User: The target is the DUF6795 domain-containing protein from Paucibacter aquatile: MANSSPLVIFSQVKGTVLEQGRAVVGAVIERQVEWNDEKSTDRAKTAADGSFVLPALTRKASLLDRLLPSEPMVKQTILILHEGKSYKAWYFFKRNYKDNGELDGRPIQMVCRLEREPAKHGEVFGICELQ

The starting antibody Fv, numbered sequentially along each chain, is: VH: QVQLVQSGAEVKKPGASVKVSCKASGYISTKLRFSWVRQAPGQGLEWMGVISLGGSPNYAQKLQGRVTMTTDTSTSTAYMELRSLRSDDTAVYYCARSHEGRFGVWGQGTTVTVSS VL: DIQMTQSPSSLSASVGDRVTITCRASEDILLELSWYQQKPGKAPKLLIYAADYLRTGVPSRFSGSGSGTDFTLTISSLQPEDFATYYCQQWKGPTTFGQGTKLEIK

The predicted pose of the binder on its target:
């Protein structure tokens, strides 16, 4: 293994989707990442209890040699897709490549209530409350 | 750090074409993207389009059909060609490194004067 | 295309003043807005990106705020070198700039 840690461009996310206090089952959780002018998308679905997990996204640390000098910026978006509607769960600009660096070392755990309007929660914009 | 050096000033007649170059030097990424932005005398900034080294361009809608952007990956150079020039194309033409919507590095500008 | 409207188009201020320049987008651009400073005869200089992130090396008297459609650039205490034209730029869609705000000494 190389002597450098991988670049974390989106830390693991655990969440629960609710509507009026009830679990939202089978909703599509769409994650969109823009980094180094490249876009990527992956998806998960909510389980019977409304829960979902998005695993960490990483890149090889050697890619930084090709980007110098560049301020780190990763555009992070999570959408909840349910019954033909799109809900903004997470919108954030990550300024580092550290694991859990979005929330200064706190794991990303959130509760998303579809009836809520998007708002800022710290530096994160969306409908979800950070736990 | 990336430095962008543009070709020299041009004087053109209406109906002609102009081709401006923008050479990147310094720490070069294979993901280098160039935006072209122009500014008529006393006016604001107008985005013209963007192109990646070795990639396809995206043009501003108002200039579609009159502008061609290309790159030469071997020399890290971007080119912008504007055809069917009119007097209102008189402007300073800038190239800028486009990084996720940000223009953090700019060329020195190329003055193009279109007069009869 | 997303239209960006700046106000005021010009203003006069004195060294030491607090100045506020606004930018309004014709549709929701979330946080995808940058601010530039341009002095005569020179290329624009990036000050702030993603609405409120100050670029490294830019003085802390500059700050940005806003989201959605309404954005503000603030200079908390004007210095002589701050007299310039300021532009906002959206990058959610194909880039467009505001018309500019000329800040003059008076």
């Amino acid at each position: 293994m190389a002597n450098s840690s991988p670049l974390v461009i989106f830390s693991q996310v655990k969440g629960t989707v609710l509507e009026q206090g009830r679990a939202v089952v089978g909703a599509v959780i769409e994650r969109q990442v823009e980094w180094n002018d490249e876009k990527s998308t992956d998806r998960a679905k909510t389980a019977a209890d409304g829960s979902f997990v998005l695993p960490a996204l990483t890149r090889k640390a050697s890619l930084l040699d090709r980007l110098l000098p560049s301020e780190p910026m990763v555009k992070q978006t999570i959408l909840i897709l349910h019954e033909g509607k799109s809900y903004k769960a997470w919108y954030f600009f990550k300024r580092n490549y550290k694991d859990n660096g979005e929330l200064d070392g706190r794991p990303i755990q959130m509760v998303c209530r579809l009836e809520r309007e998007p708002a800022k929660h710290g530096e994160v914009f969306g409908i979800c409350e950070l736990q | 750090q990336v430095q962008l050096v543009q070709s020299g000033a041009e004087v053109k007649k209406p109906g002609a074409s102009v081709k401006v170059s923008c050479k990147a030097s310094g720490y070069i990424s294979t993901k280098l993207r160039f935006s072209w932005v122009r500014q008529a005398p006393g006016q604001g900034l107008e985005w013209m389009g963007v192109i990646s080294l070795g990639g396809s361009p995206n043009y501003a809608q108002k200039l579609q059909g009159r502008v061609t952007m290309t790159t030469d990956t071997s020399t890290s150079t971007a080119y912008m060609e504007l055809r069917s020039l009119r007097s209102d194309d008189t402007a300073v033409y800038y190239c800028a490194r486009s990084h996720e919507g940000r223009f953090g590095v700019w060329g020195q500008g190329t003055t193009v004067t279109v007069s009869s | 295309d997303i239209q960006m409207t700046q106000s005021p188009s010009s203003l006069s201020a004195s060294v030491g003043d607090r100045v506020t320049i606004t930018c309004r987008a014709s549709e929701d651009i979330l946080l995808e807005l940058s601010w530039y400073q341009q002095k005569p005869g020179k290329a624009p200089k990036l000050l702030i990106y993603a609405a409120d992130y100050l670029r490294t090396g830019v003085p802390s008297r500059f700050s940005g705020s806003g989201s959605g459609t309404d954005f503000t650039l603030t200079i908390s205490s004007l210095q002589p070198e701050d007299f310039a034209t300021y532009y906002c730029q959206q990058w959610k869609g194909p880039t467009t700039f505001g018309q500019g705000t000329k800040l003059e000494i008076k």

All structures and binding outcomes here are computed, and none has been tested by experiment.

If we make VL L31F, do we lose predicted affinity?

Reply: Yes, predicted affinity falls sharply. Leu31, in CDR-L1, rests against target Tyr91, and with phenylalanine the model finds no reliable binding arrangement. The rigid ring may be too bulky for this spot, so leucine stays.

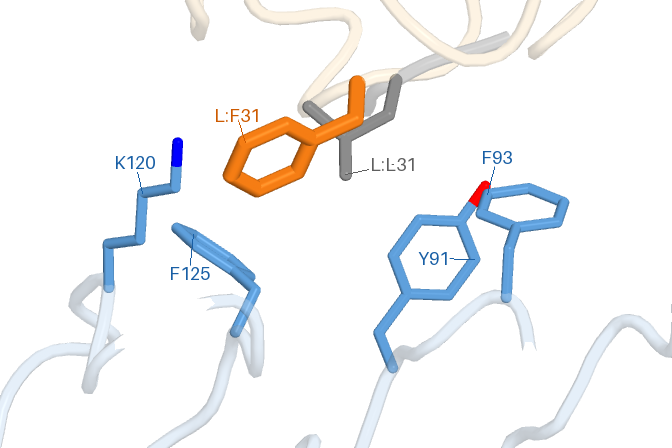
VL L31F near target Tyr91 and Phe93, with the old side chain gray, the new one orange and target residues blue. Each close-up shows one of several predicted models, with close polar atoms joined by dashes; some don't hold up in repeat predictions, and the text doesn't count them.

User: Is the VH L32F variant predicted to bind worse than the parent?

Reply: No, they are comparable in the model. Neither leucine nor phenylalanine at this CDR-H1 position touches the target consistently. Elsewhere, VL Arg55 comes to lie against target Glu71, without evident benefit, and the parent is unchanged.

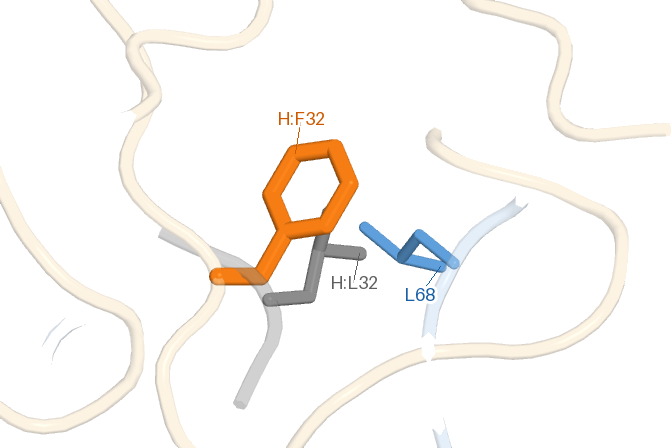
VH L32F beside target Leu68.

User: Would the binder be expected to bind better or worse after VH E100N?

Reply: Neither, it should be similar. In CDR-H3, Glu100 hydrogen-bonds to the backbone of target Asn36 and leans on Met73. Asparagine still touches Met73 and bonds to its backbone instead, while VH Arg102 gains a bond to the backbone of target Glu71. This looks like an even trade, and glutamate stays.

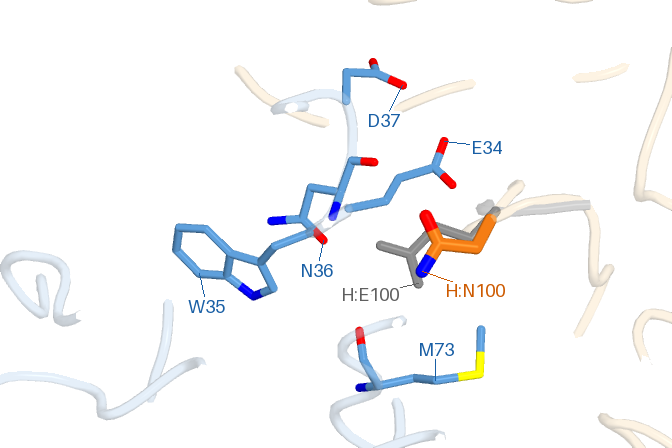
VH E100N with target Asn36, Asp37 and Met73.

User: Is VH E100H a predicted upgrade over the parent?

Reply: No, it is a sideways move in the model. Histidine also exchanges the target Asn36 backbone bond for one to Met73, and it sits against Glu34 and Met73. VL Ser67 additionally meets target Phe125. Different polar side chains seem able to find a partner here, but histidine offers no advantage and is dropped.

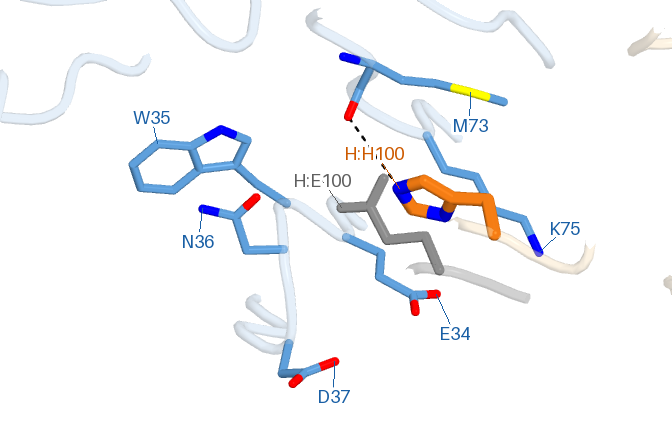
VH E100H with target Glu34, Asn36 and Met73.

User: Does VL D52Y bring about stronger predicted binding than the parent's?

Reply: Yes, stronger binding is predicted. Asp52, in CDR-L2, forms a salt bridge with target Lys120. Tyrosine gives that up and lies against Glu123, while VH Arg102 gains a hydrogen bond to the backbone of target Glu71. Removing a negative charge near Glu123, or adding a broad ring, may outweigh the lost ion pair. This variant becomes the parent.

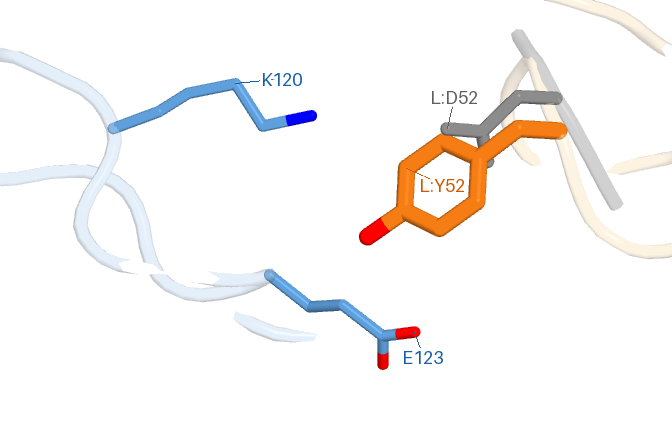
VL D52Y with target Lys120 and Glu123.

User: Would you expect VL Y49F to loosen the binder's hold on the target?

Reply: Yes, the modelled hold loosens. Framework Tyr49 hydrogen-bonds to target Glu71 and nestles against Glu71, Met73 and Arg95. Phenylalanine, lacking the hydroxyl, keeps only Met73. VH Arg102 also loses its bond to target Glu71, and VL Tyr52 and Tyr53 lose their contact and hydrogen bond, respectively, with target Glu123. The hydroxyl probably steadies this whole patch, so tyrosine stays.

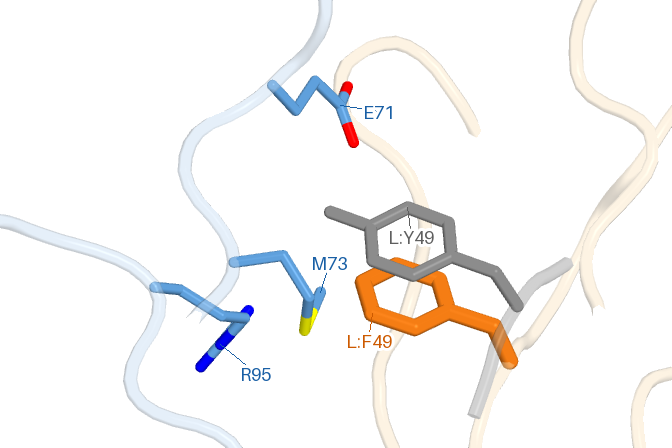
VL Y49F with target Glu71, Met73 and Arg95.

User: If we make VL E32L, does predicted affinity drop?

Reply: Yes, it drops steeply in the prediction. Glu32, in CDR-L1, makes a salt bridge with target Lys75 and a hydrogen bond to Tyr91, fitting closely against both. Leucine can make neither polar interaction, which probably explains why no dependable complex emerges. The mutation is discarded.

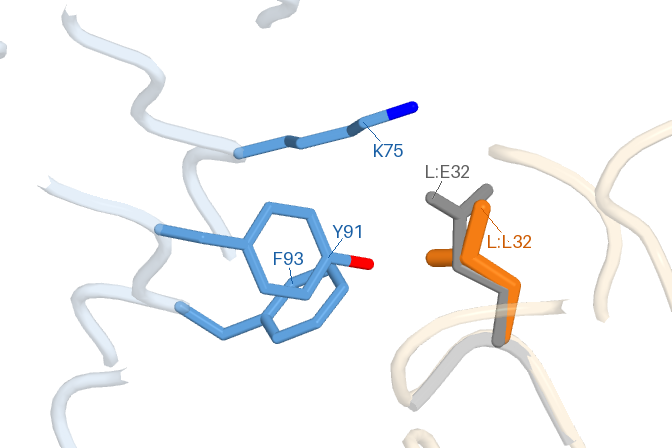
VL E32L laid onto the parent's pose, with target Lys75, Tyr91 and Phe93.

User: Is the VL E32W variant worse at binding than the parent in the model?

Reply: Yes, it is predicted to be far worse, and its placement on the target is uncertain. Tryptophan offers a large aromatic surface, but it cannot pair with the charge of target Lys75 or accept a hydrogen bond from Tyr91 as a carboxylate can. Extra surface seems no substitute, and Glu32 remains.

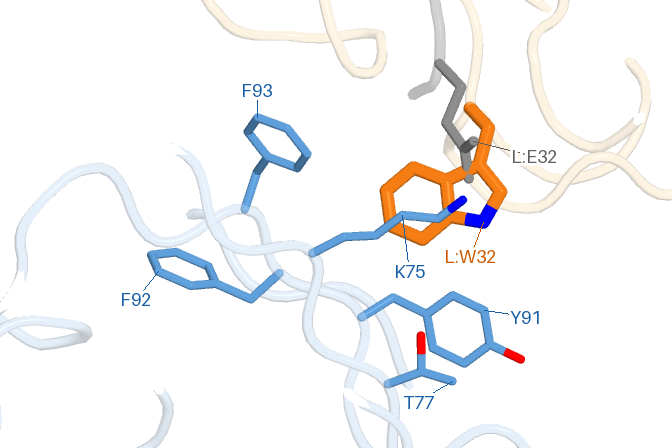
VL E32W with target Lys75, Tyr91 and Phe93.

User: Should binding be better or worse after VH S29T?

Reply: Neither, it is predicted to be similar. In the parent, CDR-H1 Ser29 touches target Leu68, whereas threonine touches neighboring Leu67. VH Glu100 also comes close to the like-charged target Asp37. The added methyl appears only to exchange one hydrophobic partner for another, and serine is kept.

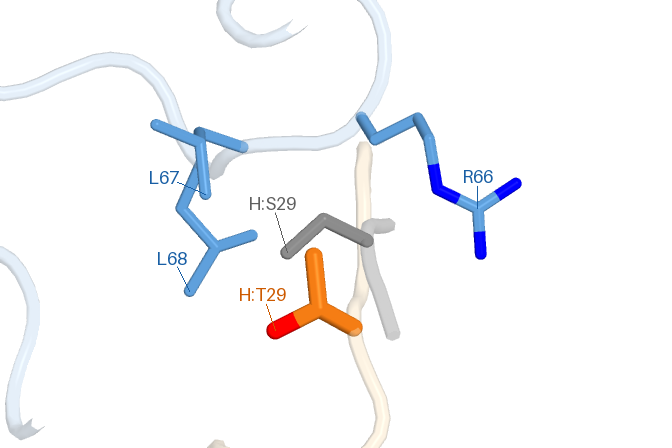
VH S29T with target Arg66, Leu67 and Leu68.

User: Is VH E100D an upgrade for predicted binding?

Reply: Yes, the model makes it an upgrade. Glu100 bonds to the target Asn36 backbone, uses its own backbone to bond to Asp37, and touches Met73. Aspartate leaves Met73, keeps those bonds, settles against Asn36 and adds a bond to the Asp37 backbone. VH His99 gains a bond to target Asn36, although VL Tyr52 slips off target Glu123. The shorter side chain seems to fit this loop well enough to offset Asp37's nearby negative charge, and it joins the parent.

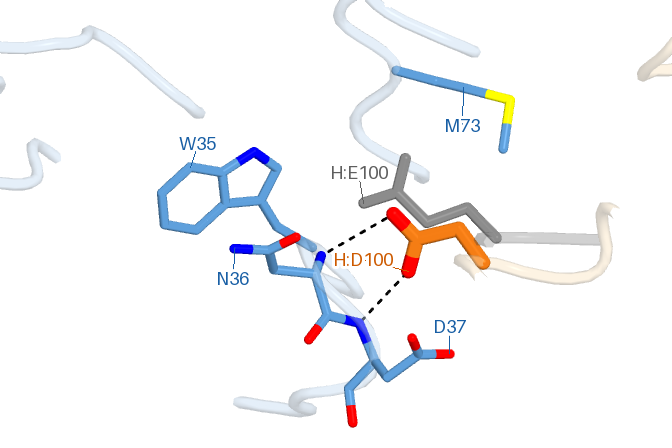
VH E100D with target Asn36, Asp37 and Met73.

User: Does VL Y53W give stronger computed binding than the parent?

Reply: No, predicted binding weakens. Tyr53, in CDR-L2, lies against target Arg95 and hydrogen-bonds to Glu123. Tryptophan touches both but loses the bond. A well-placed hydroxyl apparently matters more here than a larger ring, so Tyr53 stays.

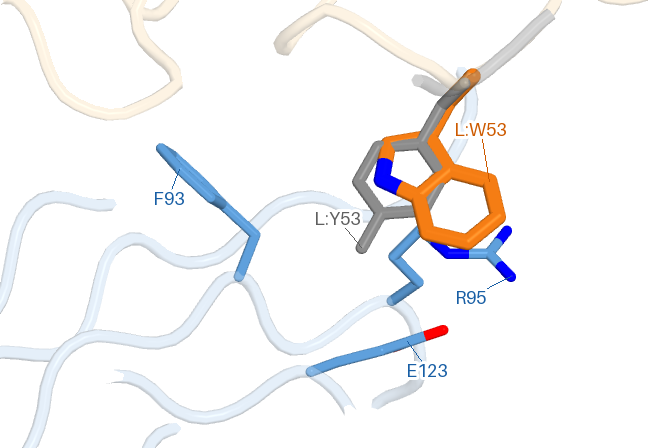
VL Y53W with target Phe93, Arg95 and Glu123.

User: Would you expect VL L54H to loosen the hold?

Reply: No, the predicted hold is essentially unchanged. Leucine and histidine alike only graze target Glu71 from this CDR-L2 position. Elsewhere, VH Tyr27 loses a hydrogen bond to the backbone of target Arg66, at no apparent cost. The parent keeps leucine.

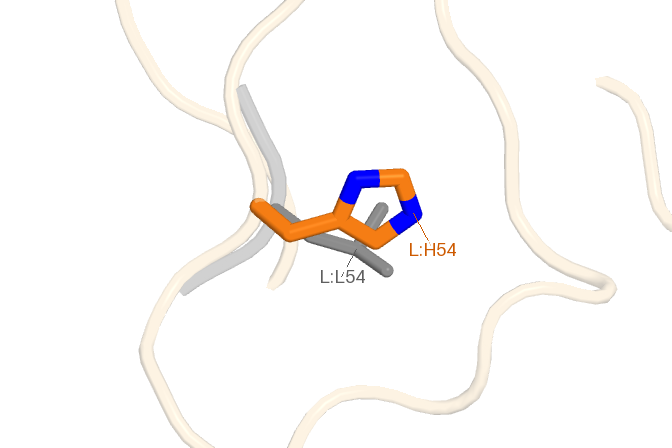
VL L54H, with no target residue close enough to be drawn.

User: If we make VH H99R, do we lose affinity in the model?

Reply: No, predicted affinity is kept. Histidine and arginine both hydrogen-bond to target Asn36 from CDR-H3, so either seems to serve. VL Tyr49 picks up contact with target Arg95, while VH Tyr27 loses its bonds to the backbone of target Arg66 and Leu67. With no net gain, His99 remains.

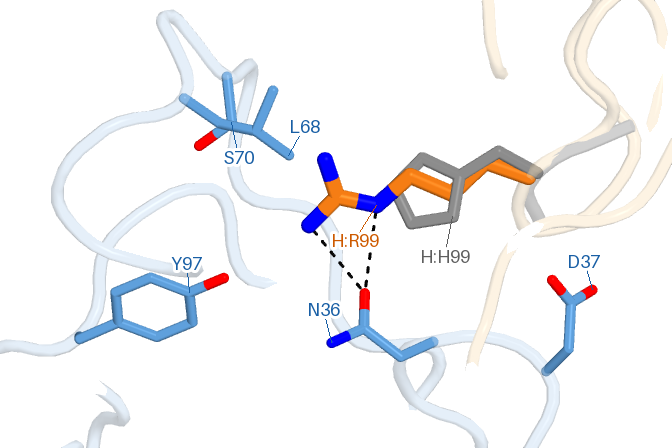
VH H99R with target Asn36, Asp37 and Ser70.

User: Is the VL E32A variant a poorer predicted binder than the parent?

Reply: Yes, it is predicted to be much poorer, with no trustworthy bound structure. Alanine removes the carboxylate that pairs with target Lys75 and bonds to Tyr91. Since small, medium and large replacements all fare badly, the likely cause is the missing acidic group rather than crowding. Glu32 is retained.

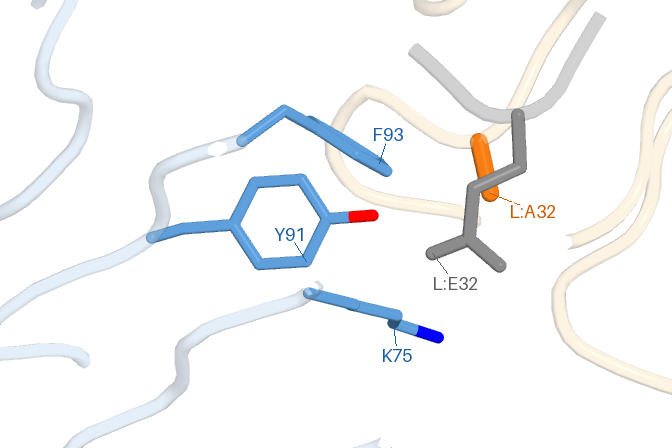
VL E32A with target Lys75, Tyr91 and Phe93.

User: Would the binder be expected to bind better or worse after VH D100N?

Reply: Worse, according to the prediction. Asparagine is about the size of aspartate, yet it abandons target Asn36 and Asp37 to touch Met73 and bond to its backbone. The VL contacts shift, and VH Tyr27 loses its bonds to the target Arg66 and Leu67 backbone. Given the earlier glutamate and histidine results, the advantage seems to require both short reach and a carboxylate. Asp100 stays.

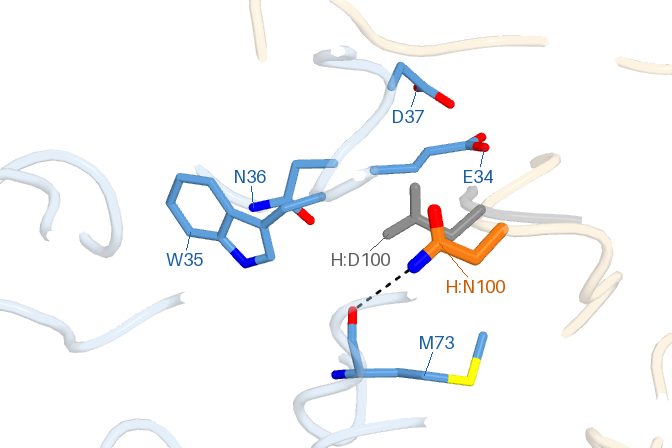
VH D100N with target Asn36, Asp37 and Met73.

User: Is VH G101K a predicted upgrade over the parent?

Reply: Yes, it is an upgrade in the model. In CDR-H3, Gly101 only brushes target Asp37, and lysine merely skims Glu34 and Asp37. Elsewhere, VH Arg97 bonds to target Ser70, VH His99 touches that serine, and VH Ser29 meets target Arg66, while VH Tyr27 lets go of target Arg66, Leu67 and Leu68. Lysine's own contacts do not explain the gain, though a positive charge near acidic residues or a stiffer loop might. It is carried forward.

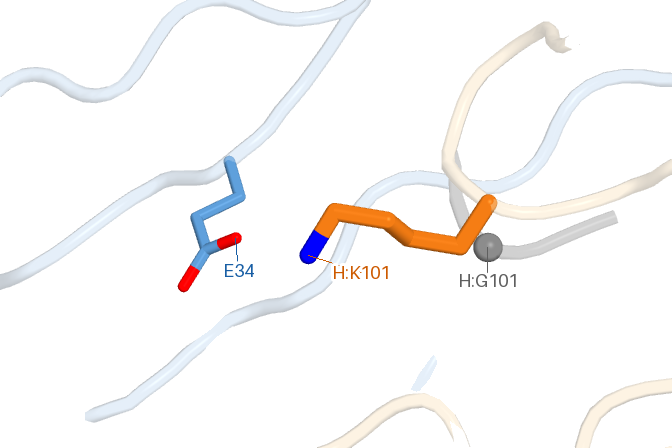
VH G101K beside target Glu34.

User: Does VL L54R bring about stronger predicted binding?

Reply: No, predicted binding matches the parent's. Like leucine, arginine has only marginal contact with target Glu71, despite its opposite charge. VH Lys31 gains a salt bridge with target Glu38, and VH Val105 meets target Pro69, without improving the outcome. Leu54 stays.

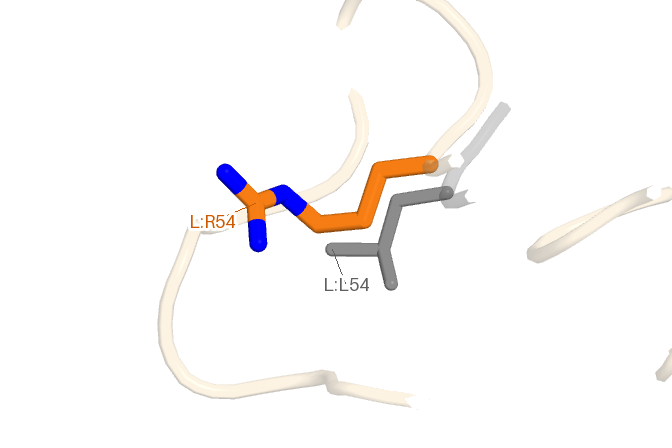
VL L54R, with no target residue near enough to be shown.

User: Which design comes out best overall?

Reply: The one combining VL D52Y, VH E100D and VH G101K is predicted to bind far better than the start, with a confidently modelled interface. Its sequence is: VH: QVQLVQSGAEVKKPGASVKVSCKASGYISTKLRFSWVRQAPGQGLEWMGVISLGGSPNYAQKLQGRVTMTTDTSTSTAYMELRSLRSDDTAVYYCARSHDKRFGVWGQGTTVTVSS VL: DIQMTQSPSSLSASVGDRVTITCRASEDILLELSWYQQKPGKAPKLLIYAAYYLRTGVPSRFSGSGSGTDFTLTISSLQPEDFATYYCQQWKGPTTFGQGTKLEIK

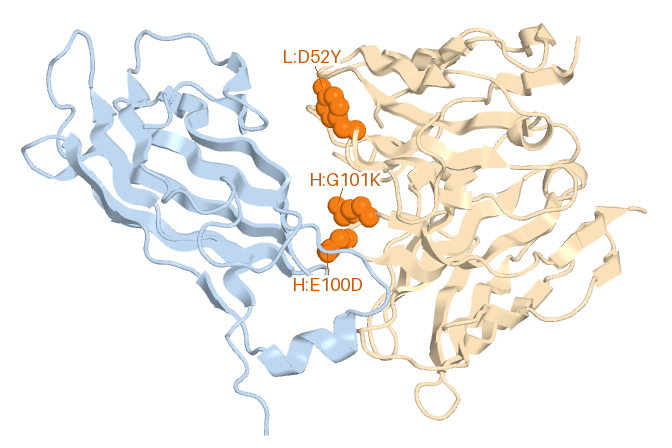
The whole final complex, with the target pale blue, the binder pale orange and the side chains that differ from the start as orange spheres.

User: What does this target want from a binder?

Reply: The predictions favor an acidic VL Glu32 facing target Lys75 and Tyr91, with leucine beside it at VL 31. They favor tyrosines at VL 49 and 53, whose hydroxyls can reach target Glu71 and Glu123 while their rings lie against Arg95. VL Trp91 covers target Met73 and Phe93, and VH Arg33 pairs with target Asp37, although neither is varied here.

In CDR-H3, the predictions favor a short carboxylate at VH 100 for the backbone of target Asn36 and Asp37, and a hydrogen-bonding side chain at VH 99 for Asn36. Lysine at VH 101 and tyrosine at VL 52 are also preferred, though neither has a firm target contact in the final model. VH 29, VH 32 and VL 54 tolerate the substitutions tried without benefit.

The changes to avoid, on these predictions, are removing the acid at VL 32, putting a bulky ring at VL 31, losing the hydroxyl at VL 49 or 53, and turning VH Asp100 into an amide.